# Substitutions in a nanobody against a rhodanese domain

The nanobody covers a surface of short helical stretches, loops, an edge of strand and the C-terminal tail of its target, a rhodanese domain-containing protein from Pseudomonadota. All structures and outcomes here are model predictions, and experiments might show something different.

Target sequence: MIDEKTPQETWLQLKSDVNAILIDVRTPQEWDRIGYPDLLSLGKDVVRVSVQNIVGERNDKFVLDLKAAGIQPEQKLYFICRSGKRSLLAADLAQQAGFHNVINVTDGFEGPADQTGNTGTIAGWLAEKLPAIQPI

Starting nanobody: EVQLVESGGGLVQPGGSLRLSCTTSTSLFSFKKLGWYRQAPGKQRELVASIIGATKTKYADSMKGRFTISRDNARNTVFLEMNNLTTEDTAVYYCNAISPSTQWYSRSYWGQGTQVTVSS

In silico complex, binder last:
């Protein structure tokens, strides 16, 4: 069973728990075009390791890439993606590999599209106005 | 281990100028993008200027015409020339470097920041 937290609940945990780690599992194209969470005021940085590429192919080395990024099994791992689906997959893969403290961040970074097709307005990290790195 | 070190900050009067420097521990050619961000008290970190390669620069709208980003590849140094400063420019300024992306991950590097204070 994968625990779930909102972006605001995740922010509070990252602030209060030195062992809490945020992992963004979106693609490099999304990081470059849209941006990503800014944790610098918390003395942290988001770990960016994709679980799928832009065409939906799985990263066969996802768990190895997490370990190479220095992630330890006892840490509390919050997984975030665009809207919560890829990050649920990422949390499940990590749990199967022995990472027992895994959380899915609901609604993701951008959240669902509104009636006009825009994201970041209804729910998610951006809609909750949490700190983000502006894209270059 | 990539390190970025900012310098050149300080106290300056309104209307004054400063030149910030960011020296990297590796060749500037190993980075996809280089840039400057700033964070004023109580505000989010915002882009000031970025440079891709030798000539592709971008500036935040409020910096146009006052700020210039450049690079010295021989010294592994990125500069920010700041002119006609106002109290609104008071912030900690951060150097940023982005390594080339792979299909699966990306790395950003940040300096520790240098304080710029514009005060009469």
């Amino acid at each position: 069973m994968i625990d779930e937290k909102t972006p605001q609940e995740t922010w509070l945990q990252l602030k209060s728990d030195v062992n809490a780690i945020l992992i963004d599992v979106r693609t490099p194209q999304e990081w470059d075009r849209i941006g990503y969470p800014d944790l610098l005021s918390l003395g942290k940085d988001v770990v960016r390791v994709s679980v799928q590429n832009i065409v939906g192919e799985r990263n066969d080395k996802f768990v190895l890439d997490l370990k190479a990024a220095g992630i330890q099994p006892e840490q509390k791992l919050y997984f975030i993606c665009r809207s919560g689906k890829r990050s649920l997959l990422a949390a499940d893969l990590a749990q199967q590999a022995g990472f027992h403290n895994v959380i899915n961040v609901t609604d993701g970074f951008e959240g669902p599209a509104d009636q006009t097709g825009n994201t970041g307005t209804i729910a998610g990290w951006l809609a909750e106005k949490l700190p983000a790195i502006q894209p270059i | 281990e990539v390190q970025l070190v900012e310098s050149g900050g300080g106290l300056v009067q309104p209307g004054g100028s400063l030149r910030l420097s960011c020296t990297t521990s590796t060749s500037l050619f190993s980075f996809k993008k280089l840039g400057w961000y700033r964070q004023a008290p109580g505000k989010q970190r915002e882009l000031v200027a970025s440079i891709i390669g030798a000539t592709k620069t971008k500036y935040a709208d409020s910096m146009k015409g006052r700020f210039t980003i450049s690079r010295d590849n021989a010294r592994n140094t990125v500069f920010l020339e700041m002119n006609n400063l106002t109290t609104e420019d008071t912030a900690v300024y951060y150097c940023n470097a982005i390594s080339p992306s792979t299909q699966w991950y990306s790395r950003s590097y940040w300096g520790q920041g240098t304080q710029v204070t514009v005060s009469s």

Numbering runs sequentially along each chain rather than following an antibody scheme. Substitutions always belong to the binder, and each variant is compared with the template, the best design so far.

## K32N and W104I

The binder's Lys32, in CDR1, forms a salt bridge with target Asp32. Its Trp104, in CDR3, hydrogen-bonds to target Ser50 and lies against Gln52, Asn53, Arg58 and Asn59. Should K32N and W104I be made, recognition of the target is predicted to deteriorate sharply.

The variant has no reliable docked arrangement. Losing either the charge or the broad ring could be responsible, and the template stays.

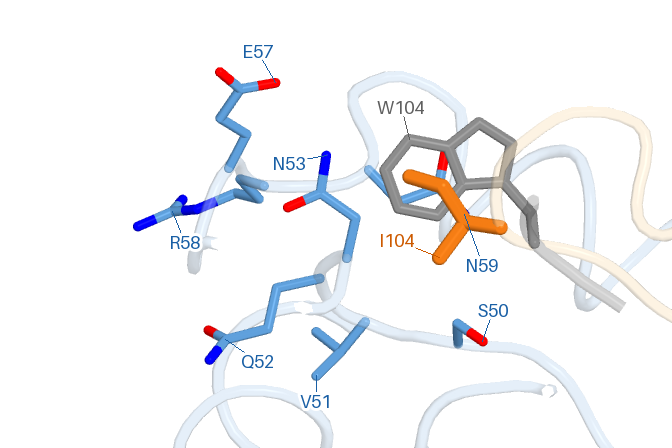
W104I near target Ser50, Gln52, Asn53, Arg58 and Asn59, with the old side chain gray, the new one orange and target residues blue. The close-ups each come from a single predicted structure, whose polar contacts are dashed; the text follows the consensus of the predictions, so the two can differ.

## S50G

The binder's Ser50, in CDR2, only grazes Ile136, the target's last residue. Following S50G, this binder is predicted to bind much more tightly.

Gly50 makes just as little contact, but elsewhere binder Lys33 and Leu47 gain hydrogen bonds to the target's Ile136 backbone and Gln134, respectively, and binder Arg45 meets target Asp38. Removing the side chain probably lets the tail settle in. S50G enters the template.

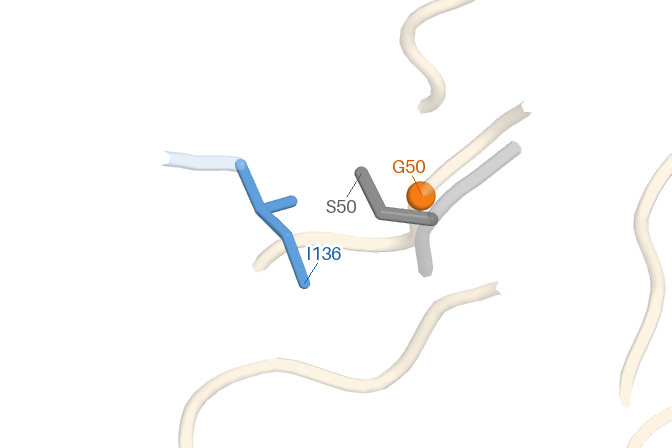
S50G beside target Ile136.

## G35Q

The binder's Gly35, in CDR1, also brushes target Ile136. The predicted binding outlook for G35Q is strongly negative.

Gln35 finds no stable partner, binder Lys33 loses its hold on target Ile136, and binder Tyr37 loses a hydrogen bond to the target's Gln134 backbone. The added bulk seems to crowd out the tail, so glycine stays.

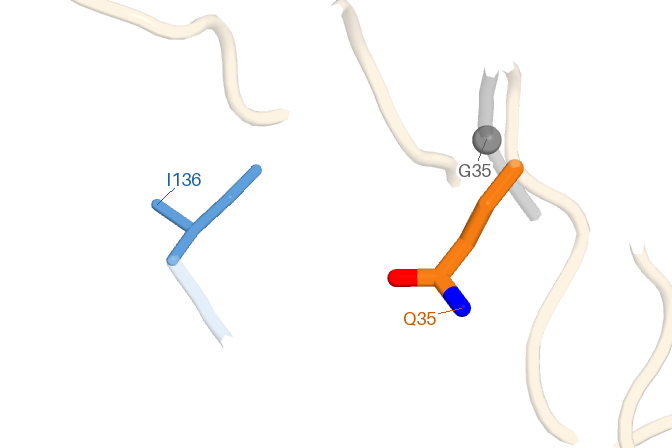
G35Q beside target Ile136.

## I51L and S106N

The binder's Ile51, in CDR2, has marginal contact with target Ile136, while Ser106, in CDR3, rests on target Trp31. Were the binder to take on I51L and S106N, the expected result would be essentially unchanged binding.

Leu51 remains peripheral. Asn106 hydrogen-bonds to target Asp32 and Arg48, but binder Leu47 loses its bond to target Gln134. Gains and losses may cancel, and neither substitution is kept.

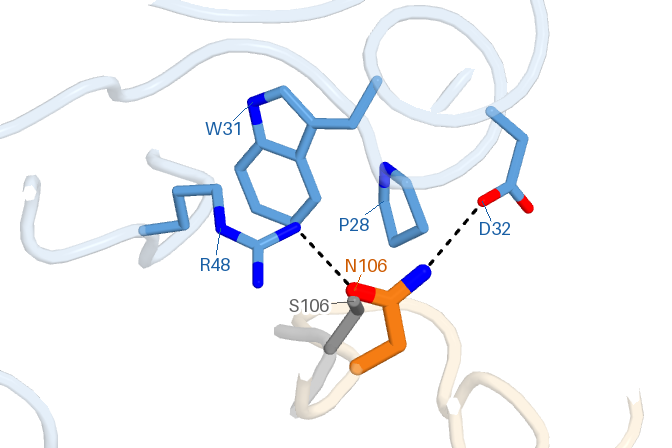
S106N among target Pro28, Trp31, Asp32 and Arg48.

## N96Y and W104F

In CDR3, Asn96 skims target Ile136, and Trp104 covers target Ser50, Gln52, Asn53, Arg58 and Asn59. Relative to the template, N96Y with W104F seems to leave predicted complex formation unaffected.

Phe104 preserves the tryptophan's contacts, suggesting that a smaller aromatic ring can serve. Tyr96 hydrogen-bonds to target Tyr36 and leans on Ile136, and binder Lys33 pairs with target Asp32. These additions bring no clear advantage, and the template stands.

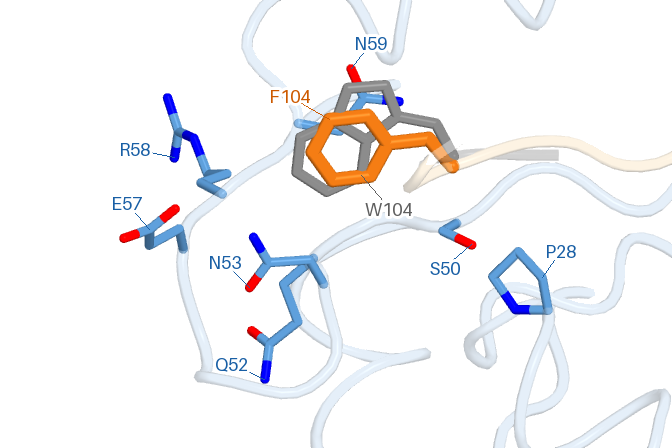
W104F near target Ser50, Gln52, Asn53, Arg58 and Asn59.

## K58R

The binder's Lys58, in CDR2, hydrogen-bonds to the backbone of target Pro135 and touches Ile136. Should K58R be made, recognition is expected to continue much as before.

Arg58 keeps the positive charge and the Ile136 contact but not the hydrogen bond, which may therefore matter little. Lysine is retained.

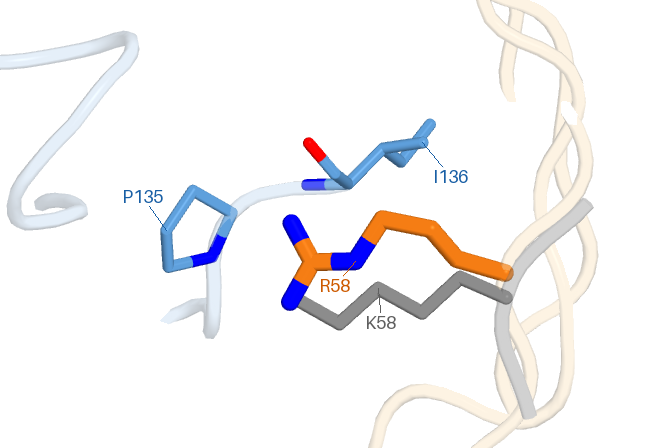
K58R beside target Pro135 and Ile136.

## I52M and S108Y

The binder's Ile52, in CDR2, sits against target Ile136, and Ser108, in CDR3, hydrogen-bonds to target Arg48. Following I52M and S108Y, the binder is predicted to bind about as tightly as the template.

Met52 supplies a similar nonpolar contact. Tyr108 lies against target Tyr36 and Arg48 and hydrogen-bonds to Asp32, while binder Trp104 stops packing on target Ser50. There appears to be room for a ring at 108, but the pair is not adopted.

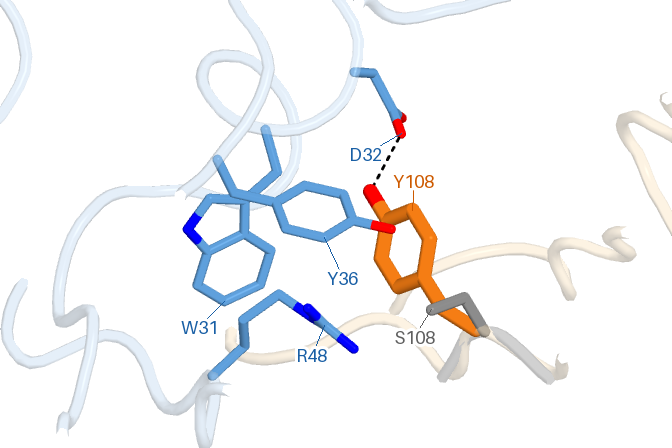
S108Y among target Trp31, Asp32, Tyr36 and Arg48.

## I98P and T102S

Both CDR3 residues make only glancing contacts, Ile98 with target Ile136 and Thr102 with target Pro28. For I98P with T102S, the computed binding outlook is likely neutral.

Pro98 nestles against target Ile136, and Ser102 stays marginal. Binder Ser106 gains a backbone hydrogen bond with target Arg48, but binder Lys32 loses its salt bridge, among other shifts. This looks like an even trade, and the template is unchanged.

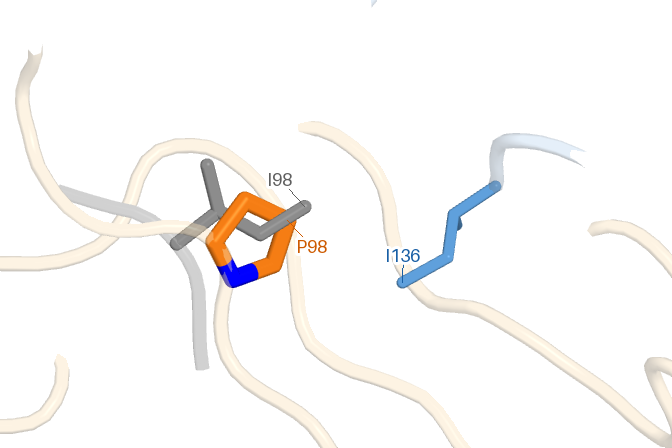
I98P beside target Ile136.

## S106N and S108I

The binder's Ser106 rests on target Trp31, and its Ser108 hydrogen-bonds to target Arg48. Were the binder to take on S106N and S108I, the predicted result would be an improvement in binding.

Asn106 now contacts target Pro28, and Ile108 fits against target Tyr36 and Arg48. Binder Lys33 gains a salt bridge to target Asp32 and binder Trp110 a hydrogen bond to target Tyr36, though some contacts elsewhere lapse. Isoleucine plausibly suits the tyrosine ring and the arginine's hydrocarbon stem, but neither substitution is tested alone. Both join the template.

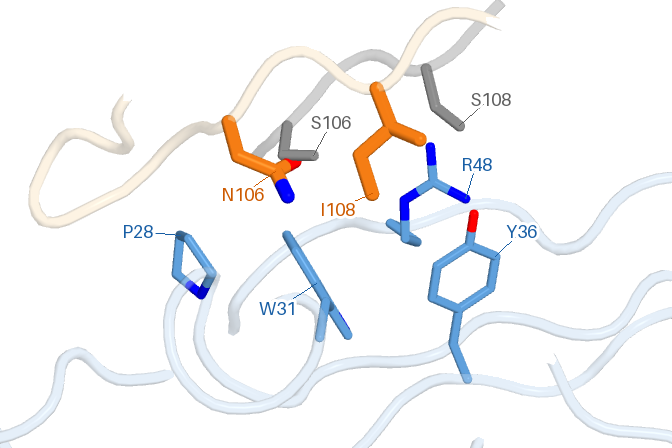
S106N and S108I among target Pro28, Trp31, Tyr36 and Arg48.

## I98S and S101P

In this template's CDR3, Ile98 just reaches target Asp32, and Ser101 just reaches target Pro28. Relative to the template, I98S with S101P is predicted to favor complex formation.

Ser98 makes no lasting contact, while Pro101 settles against target Pro28 and Asp32. Binder Thr102 gains a backbone hydrogen bond to target Gln29, Gln103 switches its hydrogen bond from target Asn53 to Glu57, and Trp104 loses its bond to target Ser50. Proline may steady the loop in a useful shape, although the credit belongs to the pair. Both are carried forward.

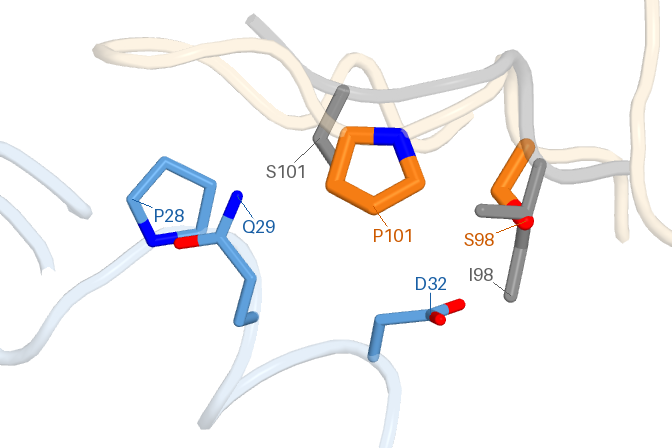
S101P and I98S with target Pro28, Gln29 and Asp32.

## K32L and G50I

The binder's Lys32 pairs with target Asp32, and its Gly50 lies at the fringe of target Ile136. Should K32L and G50I be made, recognition is predicted to deteriorate severely.

No dependable complex emerges. Leucine cannot form the salt bridge, and isoleucine may fill space the tail needs, but the two effects cannot be separated. The template stays.

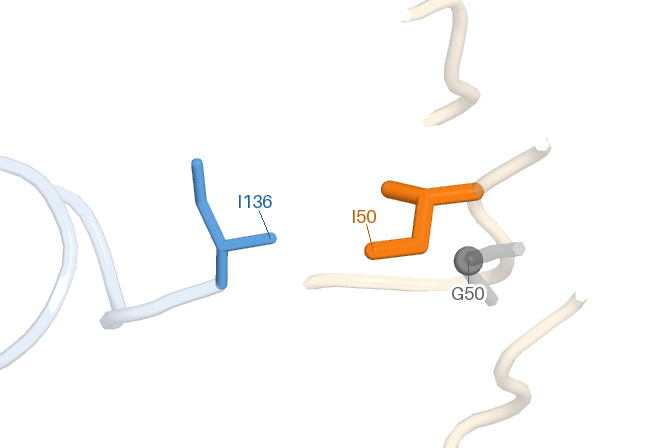
G50I beside target Ile136.

## K33Q and N106S

The binder's Lys33, in CDR1, forms a salt bridge with target Asp32, hydrogen-bonds to the backbones of Asp32 and Ile136, and lies against Ile136. Binder Asn106 touches target Pro28 and Trp31. Following K33Q and N106S, the binder is expected to bind far less tightly.

Gln33 keeps only the packing, and Ser106 scarcely meets target Trp31. Binder Pro101 and Thr102 lose their contacts with target Asp32 and Gln29. Since earlier templates carry Ser106, the lost lysine is the likelier cause, though this is not isolated. Neither substitution is kept.

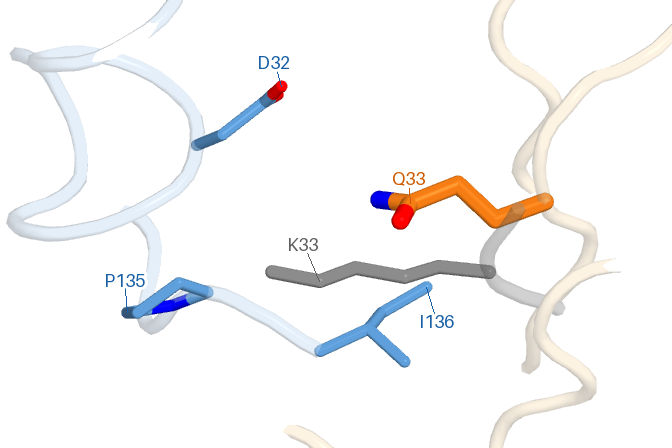
K33Q near target Asp32, Pro135 and Ile136.

## N106K

The binder's Asn106 lies against target Pro28 and Trp31. The predicted binding outlook for N106K is likely neutral.

Lys106 keeps the Pro28 contact and exchanges Trp31 for a salt bridge with target Asp32. Binder Lys32 and Lys33 already engage that carboxylate, so another positive charge may add little. Asparagine remains.

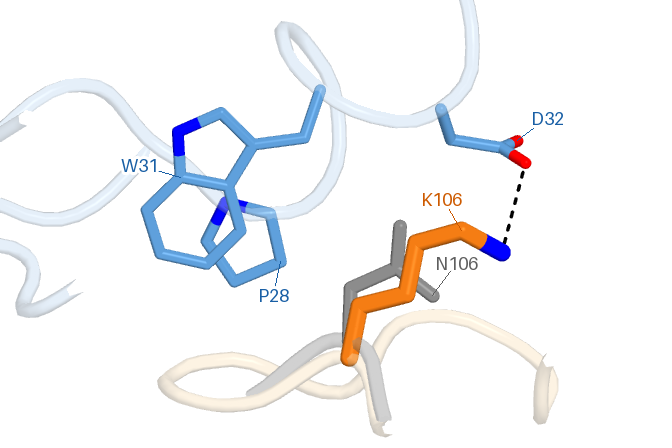
N106K among target Pro28, Trp31 and Asp32.

## K33A and W104Y

The binder's Lys33 links target Asp32 and Ile136, while Trp104 covers target Gln52, Asn53, Arg58 and Asn59. Were the binder to take on K33A and W104Y, the modelled result would be a large loss of binding.

Tyr104 keeps the tryptophan's packing and adds hydrogen bonds to target Ser50 and the Arg58 backbone. Ala33 still touches target Ile136 but makes no polar contacts, and binder Pro101 and Thr102 lose the same contacts as in the K33Q variant. That repetition points toward the missing lysine, without proving it. The template stands.

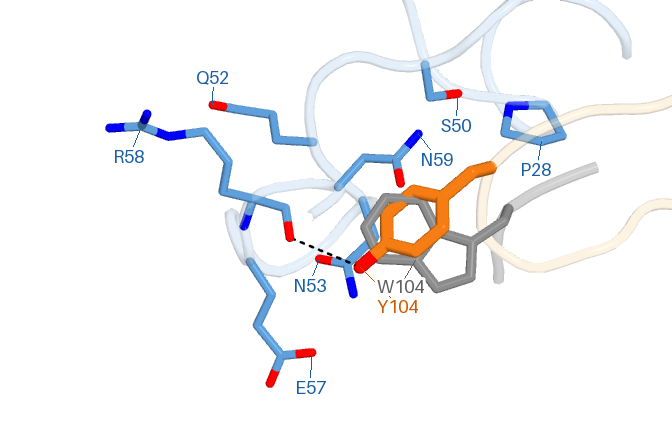
W104Y near target Ser50, Gln52, Asn53, Arg58 and Asn59.

## T102N

The binder's Thr102 hydrogen-bonds through its backbone to target Gln29. Relative to the template, T102N seems to leave computed complex formation about the same.

Asn102 keeps the bond, as makes sense for a main-chain interaction, although binder Asn106 slips off target Trp31. Threonine is retained.

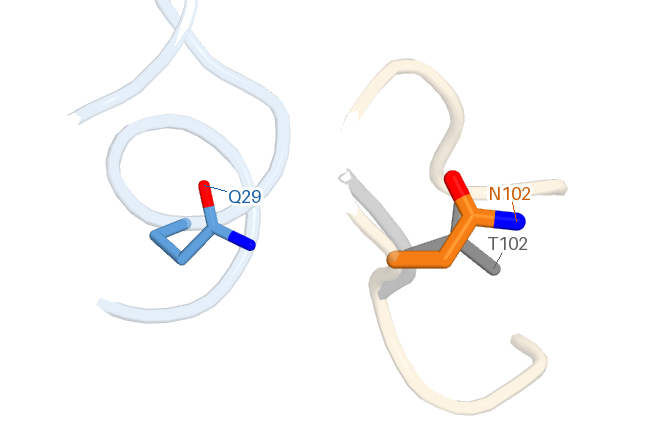
T102N beside target Gln29.

## G50E and Y105R

The binder's Gly50 borders target Ile136, and Tyr105, in CDR3, lightly touches target Pro28 and Asp65. Should G50E and Y105R be made, recognition is predicted to deteriorate greatly.

Arg105 meets target Val49, while Glu50 finds no steady partner. Binder Lys32 loses its salt bridge, and Lys33 its hydrogen bonds to the target's Asp32 and Ile136 backbones. A larger, acidic side chain at 50 may displace the tail, though Arg105 could contribute. Neither is adopted.

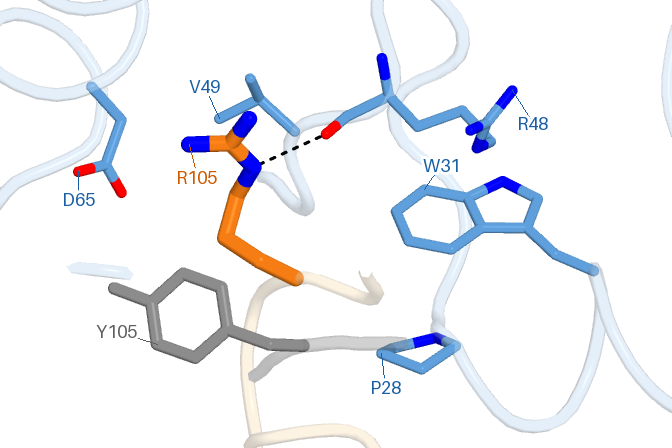
Y105R among target Pro28, Trp31, Arg48, Val49 and Asp65.

## The final design

The best design carries S50G, I98S, S101P, S106N and S108I. It is predicted to bind far better than the starting nanobody, and its interface is modelled with confidence.

Final sequence: EVQLVESGGGLVQPGGSLRLSCTTSTSLFSFKKLGWYRQAPGKQRELVAGIIGATKTKYADSMKGRFTISRDNARNTVFLEMNNLTTEDTAVYYCNASSPPTQWYNRIYWGQGTQVTVSS

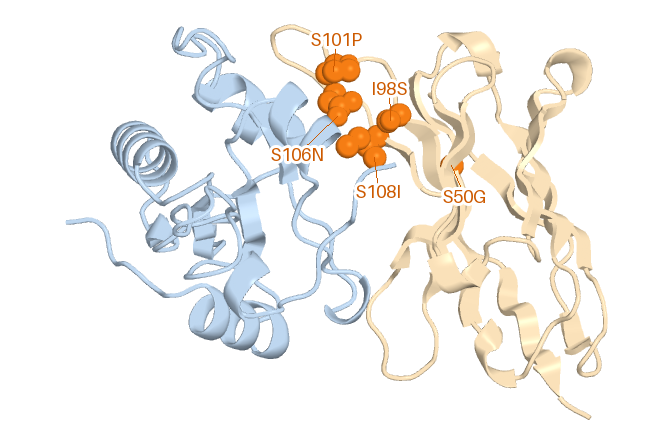
The final complex, with the target pale blue, the binder pale orange and side chains that differ from the start as orange spheres.

## What this target wants from a binder

The predictions favor room for the target's tail, with glycine at binder positions 35 and 50. Binder Tyr37, Leu47, Ile52, Lys58 and Trp110 line this tail from Ile133 to Ile136 with nonpolar surfaces and hydrogen bonds. Nearby, framework residues Gln44, Arg45 and Tyr94 cover target Pro131, Asp38 and Leu40.

They also favor lysines at binder positions 32 and 33, facing target Asp32. Every variant replacing either is predicted to bind far worse, although each carries another substitution too.

In CDR3, the predictions favor Pro101 against target Pro28 together with Ser98, and Ile108 against target Tyr36 and Arg48 together with Asn106. An aromatic ring at 104 appears to suit the target patch of Gln52, Asn53, Arg58 and Asn59, while positions 102 and 106 tolerate more than one polar side chain.

The changes to avoid are added bulk at 35 or 50, loss of the CDR1 lysines and, less certainly, loss of the ring at 104. Extra hydrogen bonds or salt bridges do not by themselves ensure tighter predicted binding.